# Shaping an antibody Fv against a TetR family regulator

The target is a bacterial transcriptional regulator of the TetR family.

Target sequence: MADSDSRTLMLVGAINAFREHGIATTSLTEIVERSGAPRGSVYHYFPEGKGQLAGEAVAYFGRGVSAAISSMIAQSSPPEIIDAVVTIFRNSLVESDFTSSCPVAAAAVEGASTPAALTAAGESFTSWESLLTSFFWQQGQPSETAAQWATVVIASIEGATLMAKAQHTTAPLDRIGAHLKALVSAPS

The binder is an antibody Fv, with VH and VL each numbered sequentially.

Starting design: VH: EVQLQQSGAELVRPGASVKLSCKASGYTFTSDYMHWVKQTPVHGLEWIGAIDPKSGETVYNQKFKGKATLTADISSTTAYMELRSLTSEDSAVYFCISQLDIFPYDYWGQGTTLTVSS VL: DIVMTQSPSSLAVSAGEKVTLSCKSSQSLLFYLFQLNLLAWYQQKPGLSPTLLIYWASNRHSGVPDRFTGSGSGTDFTLTITSVQAEDLAVYYCKQYYDGLTFGGGTKLEIK

Predicted structure:
């Protein structure tokens, strides 16, 4: 059972490099080295080069998070969803000794030089918001409140992750997590 | 709340077959794999396999290929495991488990005791 | 198949003591996309189903006492119980869920 191929290995390598030091500062050589993929294979899989690879990598990560949210919705209450998403970002920070950030956020910040990655980031945020909005609505929240909660959840976790990375502590993320759980536990 | 209700204890003779059931409630049955696990004092907990209830696709531990057959009925939200050609080695407690592949929460049934005896 | 090796197979300690259980995987359980170790710890008391203690290697499940701590990454994982209590009498299992499910052989903890 093969669980990855060379193309996918390059996407994951790119994601890991982007989350550590951003898209603009990541070279194709670094991505190949991180991925373990054959040297010289980049243009075979990504004929348009780094821009294409960056866009596809951000989209791949974004779809992964969307799939995670979709899967958890089936078995979880609102505060459990908050805990799970916060834990994903928290564990990523700790495992990287606070050098990692969200690659979708990186694409949003740096995106002028990498339009495909910026587009993929926008689509990722839209997908995450739509999933959470639908979830909160199904849990009994009015549509306006559900959409507001979805945006607050995503924006707060992304912002707290940036703060946690810069401050070299998970404290901002832990505080936001506690507040978001209280928010989504309130009756409508 | 998620609940997995397993069928009751079974006493069967060697050579027979048995079909164990696991009724799911409190979540979308088609969203997760349903896993089956065997527990004995000698071998501890052993994974038998899993089924995707939506597609019917199965994955088996190599040790249990040919012994176990997993099926699911979406309309009744029930997963089944058939064990064939029973021997005393098949005497065990069997659990069903609802789990997404990478996500943190799983739910266990209460277990079904199978005794294979002449 | 991913092989999980647990040690020790059993131990007996006095209440209040600290215990450390080891679980080793034949391959890395680090899921690189989210940087999560797909390793869980379970407690099984006699006659009951296993109950989840720790998920993603180090995260305590809701309601699990602070004396239970999971740690480790990649292939080497540890469950630590500080100040063991009488109700901690159980068999403890690690489980990988990276590819299928596989369990360690279990560690039987007895309290004097």
């Amino acid at each position: 059972m093969a669980d990855s191929d060379s193309r996918t290995l390059m996407l994951v390598g790119a994601i890991n490099a982007f989350r550590e030091h951003g898209i603009a500062t990541t070279s194709l050589t670094e991505i190949v080295e991180r991925s373990g993929a054959p040297r010289g294979s980049v243009y075979h899989y990504f004929p348009e080069g780094k821009g294409q690879l960056a866009g596809e990598a951000v989209a791949y990560f974004g779809r992964g998070v969307s799939a995670a949210i979709s899967s958890m919705i089936a078995q979880s209450s609102p505060p459990e969803i908050i805990d799970a998403v916060v834990t994903i970002f928290r564990n990523s920070l700790v495992e990287s000794d606070f050098t990692s950030s969200c690659p979708v956020a990186a694409a949003a910040v740096e995106g002028a030089s990498t339009p495909a990655a910026l587009t993929a980031a926008g689509e990722s945020f839209t997908s995450w918001e739509s999933l959470l909005t639908s979830f909160f609505w199904q849990q009994g929240q009015p549509s306006e409140t559900a959409a507001q909660w979805a945006t607050v959840v995503i924006a707060s976790i992304e912002g707290a992750t940036l703060m946690a990375k810069a401050q070299h502590t998970t404290a901002p993320l832990d505080r936001i997590g506690a507040h978001l759980k209280a928010l989504v536990s309130a009756p409508s | 709340e998620v609940q997995l209700q397993q069928s009751g204890a079974e006493l069967v003779r060697p050579g027979a077959s048995v079909k164990l059931s696991c009724k799911a409630s409190g979540y979308t049955f088609t969203s997760d794999y349903m896993h089956w696990v065997k527990q004995t004092p000698v071998h501890g907990l052993e994974w038998i396999g899993a089924i995707d209830p939506k597609s019917g696709e199965t994955v088996y531990n190599q040790k249990f290929k040919g012994k176990a057959t997993l099926t699911a009925d979406i309309s009744s939200t029930t997963a089944y495991m058939e064990l064939r050609s029973l021997t005393s080695e098949d005497s065990a407690v069997y659990f069903c488990i609802s789990q997404l592949d990478i996500f943190p929460y799983d739910y266990w049934g209460q277990g079904t005791t199978l005794t294979v005896s002449s | 198949d991913i092989v999980m090796t647990q040690s020790p197979s059993s131990l007996a300690v006095s209440a209040g003591e600290k215990v450390t259980l080891s679980c080793k995987s034949s391959q890395s359980l680090l899921f690189y996309l989210f940087q999560l170790n797909l390793l869980a710890w379970y407690q099984q008391k006699p006659g009951l189903s296993p109950t989840l203690l720790i998920y993603w290697a180090s995260n305590r499940h809701s309601g699990v006492p602070d004396r239970f701590t999971g740690s480790g990454s990649g292939t080497d994982f540890t469950l630590t119980i500080t100040s063991v209590q009488a109700e901690d009498l159980a068999v403890y299992y690690c489980k990988q869920y990276y590819d299928g499910l596989t369990f360690g052989g279990g560690t039987k903890l007895e309290i004097k």

The site is mostly helical, taking in target residues from Val12 to Arg19, Tyr60 to Ser76 and Ala84 to Ser100. All structures and outcomes here come from computation, not experiment. Each round applies swaps to the best design so far, called the reference. The first reference is the starting design, which has no reliable pose on the target.

Round 1. VL Trp56→His shrinks an aromatic side chain in CDR-L2, where no contacts can yet be assigned. Relative to the reference, the variant is predicted to bind worse, and it is dropped. Its pose is also uncertain, so contacts cannot explain the loss.

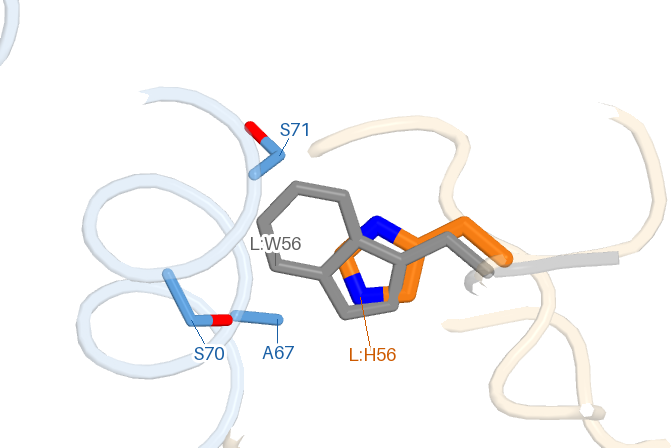
VL Trp56→His near target Ala67, Ser70 and Ser71, with designs superimposed, the old side chain gray, the new one orange and target residues blue. Each close-up shows one of several predicted models, with close polar atoms joined by dashes; the text goes by what most predictions agree on, which may be fewer bonds.

Round 2. VH Ser31→Lys in CDR-H1 comes with VL Leu33→Ser and Leu36→His in CDR-L1, all at positions without known contacts. The predicted result is a loss of binding, so the reference stays. No dependable pose emerges. Trading leucines for polar residues may remove useful hydrophobic surface, but no swap is tested alone.

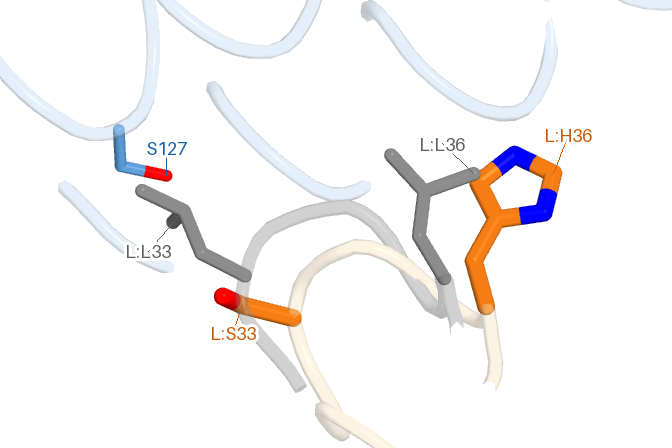
VL Leu33→Ser and Leu36→His, with designs superimposed and target Ser127 drawn.

Round 3. VH Tyr105→Phe removes a hydroxyl from a CDR-H3 residue with no established partners. Predicted affinity increases, and this variant becomes the reference. A credible pose appears, with Phe105 against target Met72, Gln75, Ser76 and Glu80. A plain ring probably settles beside methionine more easily than one whose hydroxyl needs water or a hydrogen-bond partner.

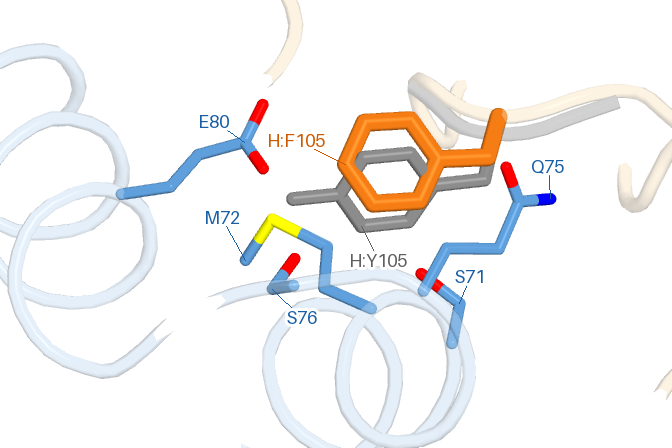
VH Tyr105→Phe beside target Ser71, Met72, Gln75, Ser76 and Glu80.

Round 4. VH Tyr33→Asn, VH Phe105→Val and VL Leu33→His are tried together. Tyr33 has no lasting contact, while Phe105 holds the patch just described. Leu33 rests on target Ile15, Tyr60 and Phe61, and its backbone hydrogen-bonds to Arg19. The prediction flags a large affinity loss, and the set is discarded. The pose becomes unreliable, perhaps because valine cannot fill the ring's space or histidine suits a hydrophobic patch poorly.

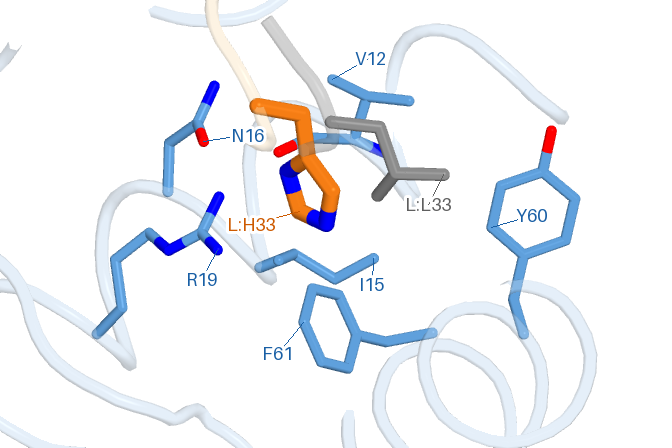
VL Leu33→His, with designs superimposed, near target Ile15, Arg19, Tyr60 and Phe61.

Round 5. The swaps are VH Phe103→Tyr, VL Leu30→Tyr and VL Ser62→Met. Phe103 lies on target Ala67 and Ala68, Leu30 leans on Glu95, and Ser62 hydrogen-bonds to Glu80 through side chain and backbone. The computed outcome is a large loss of binding, so none is kept. No trustworthy pose remains. A hydroxyl facing alanines, extra bulk near Glu95 or the missing serine hydrogen bond could each contribute.

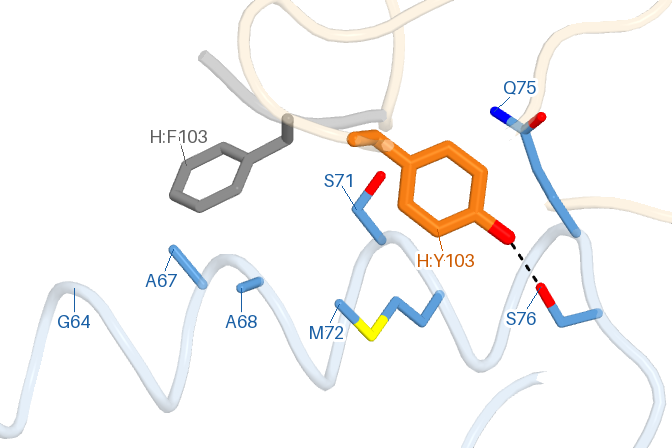
VH Phe103→Tyr near target Gly64, Ala67, Ala68, Ser71 and Met72.

Round 6. VH Tyr107→Arg replaces a CDR-H3 ring that sits against target Gln75. This swap is predicted to strongly disfavor binding and is rejected. The model no longer settles on a pose. A flexible, charged side chain may be a poor substitute for a flat ring that meets the target and could also brace the loop.

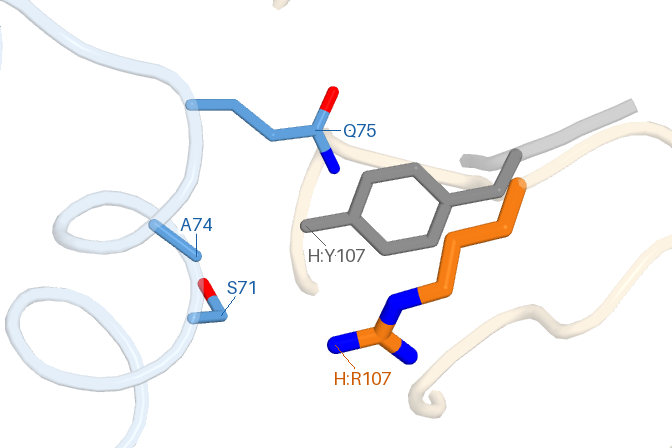
VH Tyr107→Arg near target Ser71, Ala74 and Gln75.

Round 7. VH Tyr33→Phe and Phe103→Met join VL Leu30→Tyr and Asn59→Lys. Tyr33 has no regular partner, Phe103 covers target Ala67 and Ala68, and Leu30 meets Glu95. Asn59 touches and hydrogen-bonds to Thr87. This variant is expected to bind far worse than the reference, which stays. The pose is again uncertain. Leu30→Tyr recurs from round 5 and is therefore suspect, though losing the asparagine's hydrogen bond could matter too.

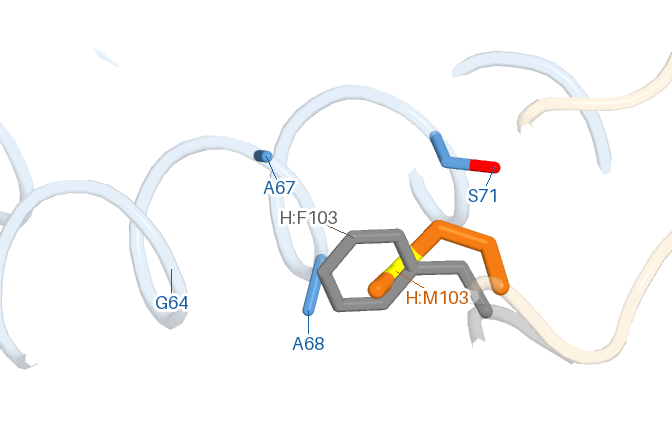
VH Phe103→Met near target Gly64, Ala67, Ala68 and Ser71.

Round 8. VH Asp32→Asn accompanies VL Tyr32→Leu, Gln35→Asn and Tyr98→Leu. Asp32 makes no stable contact, and Tyr98 only grazes target Met1. The Tyr32 backbone hydrogen-bonds to Arg19. Gln35 lies against Asn91, Ser92 and Glu95, with a backbone hydrogen bond to Asn91. The modelled result is improved binding, and all four swaps enter the reference.

The pose shifts. VH Asn32 brushes target Gln75, VL Leu32 reaches Val12, VL Asn35 stays on Ser92 and Glu95, and VL Leu98 has no lasting contact. Elsewhere, VH Leu100 gains Ser71, VL Phe34 gains Ile88 and VL Leu36 gains Asn91. Meanwhile VH Phe103, Pro104 and Phe105 let go of Ala67, Met72 and Gln75, respectively. Smaller side chains may let CDR-L1 sit more snugly, but the credit belongs to the set.

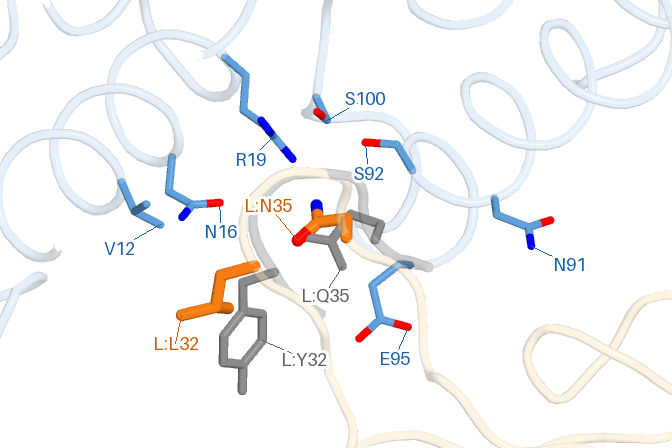
VL Gln35→Asn and Tyr32→Leu with target Val12, Arg19, Asn91, Ser92 and Glu95.

Round 9. VL Phe31→Ser removes a CDR-L1 ring that has no consistent target contact. Predicted affinity falls sharply, so phenylalanine stays. The variant cannot be placed reliably. Direct contacts do not explain this, but the ring may support the shape of its loop.

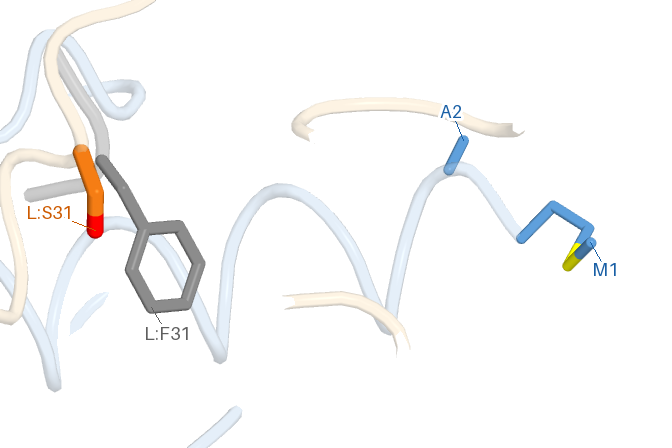
VL Phe31→Ser near target Met1 and Ala2.

Round 10. VH Ser31→Gly and Leu100→Gly are combined with VL Phe34→Trp. Ser31 skims target Gln75, Leu100 rests on Ser71, and Phe34 nestles among Phe61, Gly64, Val65 and Ile88. The prediction flags a large affinity loss, and the reference is unchanged. Gly31 just brushes Ser71, Gly100 loses steady contact, and Trp34 trades Phe61 for Ala68. The larger ring may fit less well, or the glycines may give up packing and rigidity.

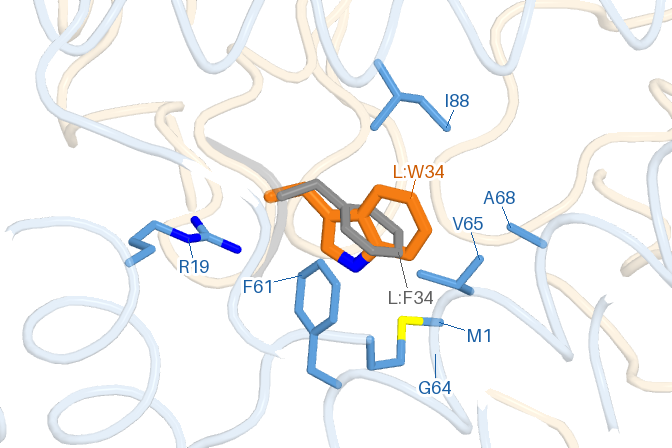
VL Phe34→Trp among target Phe61, Gly64, Val65, Ala68 and Ile88.

Round 11. VL Asn37→His alters a CDR-L1 residue that hydrogen-bonds to target Glu95. The expected outcome is a loss of binding, so asparagine is retained. His37 scarcely reaches Glu95, and VL framework residue Ser73 also loses its hydrogen bond to that glutamate. The compact amide probably has a geometry that the bulkier ring cannot reproduce.

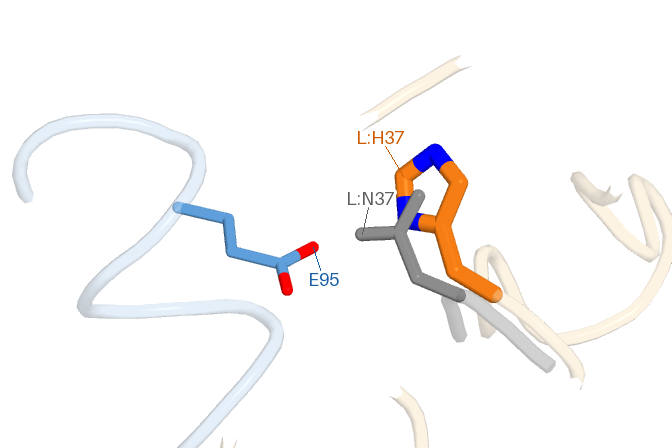
VL Asn37→His beside target Glu95.

Round 12. VH Asp101→Gly removes a CDR-H3 side chain with no persistent target contact. The swap is predicted to favor binding and is carried forward. Gly101 has no steady partner either, but VL Asn35 gains a hydrogen bond to target Ser92. The benefit appears indirect, perhaps through a small adjustment of the loop.

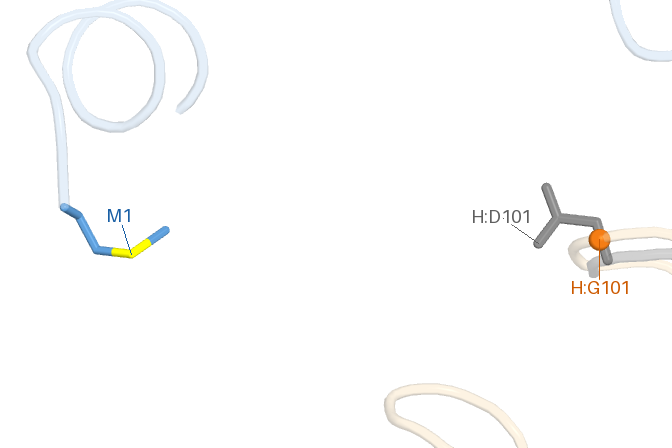
VH Asp101→Gly with target Met1.

Round 13. VH takes Ser31→Val, Leu100→His and Phe103→Leu. In the current reference, Ser31 has no firm contact, Leu100 touches target Ser71, and Phe103 covers Ala68 and Met72. The variant is predicted to bind better and becomes the reference. Val31 packs against Ala74 and Gln75, His100 hydrogen-bonds to Ser71, and Leu103 keeps the ring's partners. VH Asn32 also gains a hydrogen bond to Gln75, and VH Phe105 returns to that residue. Together the swaps seem to match this mixed polar and nonpolar surface better.

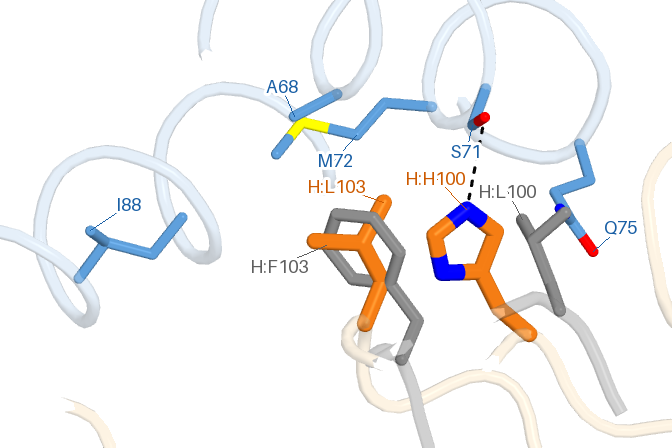
VH Phe103→Leu and Leu100→His with target Ala68, Ser71, Met72 and Gln75.

Round 14. VL Phe34→Asn puts a small amide in place of the ring lodged among target Phe61, Gly64, Val65 and Ile88. The predicted result is a large loss of binding, and the swap is dropped. The pose is no longer dependable. Asparagine probably leaves this hydrophobic hollow underfilled and finds few polar partners there.

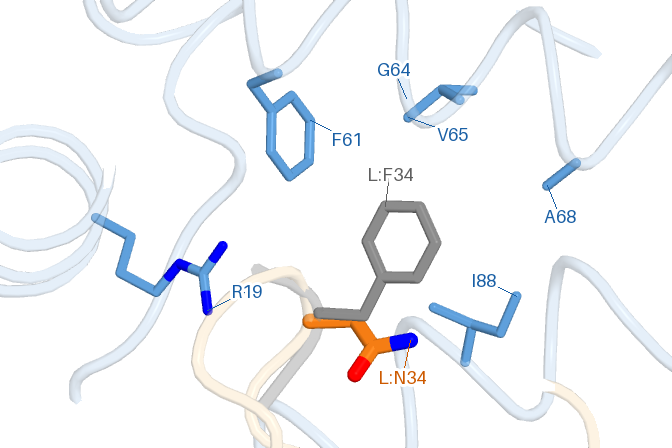
VL Phe34→Asn, with designs superimposed, among target Phe61, Gly64, Val65 and Ile88.

Round 15. VH Gly101→Glu restores an acidic side chain where glycine has no regular contact. Predicted affinity roughly matches the reference, so glycine stays. Glu101 also stays clear of the target, while VH His100 adds packing on Ser71 and VL Asn59 on Thr87. Since glutamate is tolerated, charge removal alone is unlikely to explain round 12.

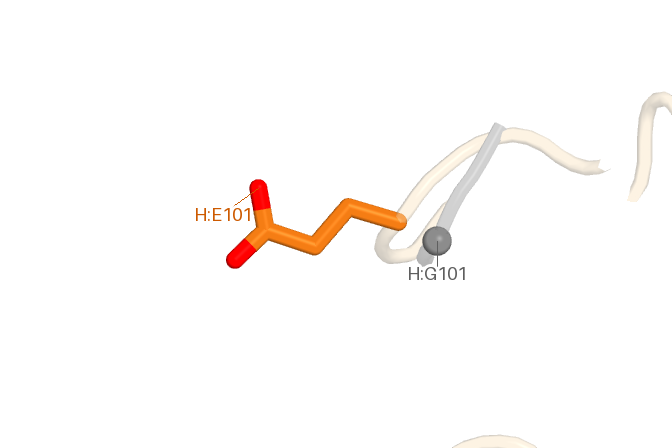
VH Gly101→Glu, with no target residue close enough to draw.

Round 16. VL His61→Gln changes a CDR-L2 residue without a sustained target contact. The prediction flags little or no change in affinity, and the reference stands. Gln61 likewise engages nothing steadily, which probably explains the tolerance.

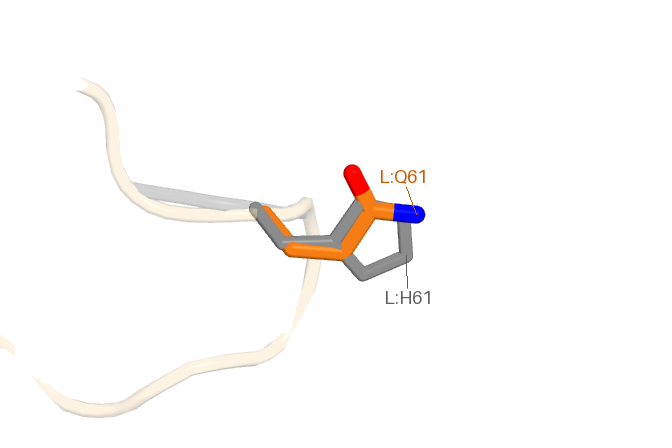
VL His61→Gln, with no target residue near enough to show.

The best design is the one from round 13, which has a confidently modelled interface and is predicted to bind far better than the start. It carries VH Ser31→Val, Asp32→Asn, Leu100→His, Asp101→Gly, Phe103→Leu and Tyr105→Phe, plus VL Tyr32→Leu, Gln35→Asn and Tyr98→Leu.

Final design: VH: EVQLQQSGAELVRPGASVKLSCKASGYTFTVNYMHWVKQTPVHGLEWIGAIDPKSGETVYNQKFKGKATLTADISSTTAYMELRSLTSEDSAVYFCISQHGILPFDYWGQGTTLTVSS VL: DIVMTQSPSSLAVSAGEKVTLSCKSSQSLLFLLFNLNLLAWYQQKPGLSPTLLIYWASNRHSGVPDRFTGSGSGTDFTLTITSVQAEDLAVYYCKQYLDGLTFGGGTKLEIK

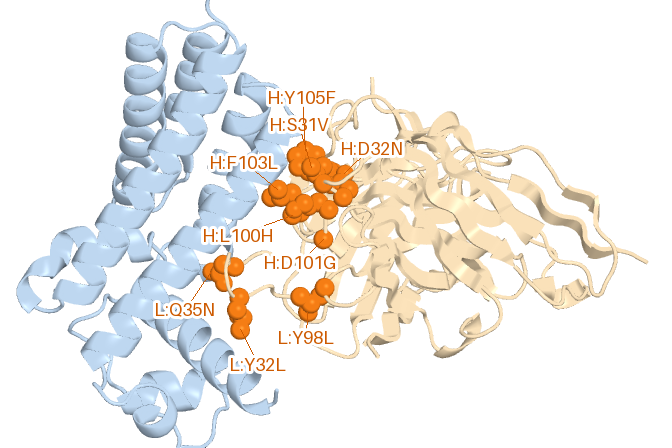
The whole final complex, with the target pale blue, the binder pale orange and side chains that differ from the start as orange spheres.

On this target, the predictions favor a hydrophobic CDR-L1 edged with small hydrogen-bonding residues. VL Phe34 fills the hollow at target Phe61, Val65 and Ile88. VL Leu32, Leu33 and Leu36 cover Val12, the Tyr60–Phe61 pair and Ile88, respectively, and the loop's backbone bonds to Asn16 and Arg19. VL Trp56 adds a broad ring over Thr87 and Ile88. At the polar edge, VL Asn35 bonds to Ser92, Asn59 to Asn91, and both Asn37 and Ser73 to Glu95.

In VH, the predictions favor nonpolar Leu103 and Phe105 around target Met72, and Val31 beside Ala74 and Gln75. Hydrogen bonds come from His100 to Ser71, Asn32 to Gln75 and Thr28 to the Ala74 backbone, although most of these residues were never tested singly.

The single swaps argue against small polar residues at VL 31 and 34, histidine at VL 37, tyrosine at VH 105, arginine at VH 107 and aspartate at VH 101. Histidine at VL 56 is also disfavored, though it was tried only without a reliable pose. VL Phe31 shows that a residue can matter in these predictions even without steady contact with the target.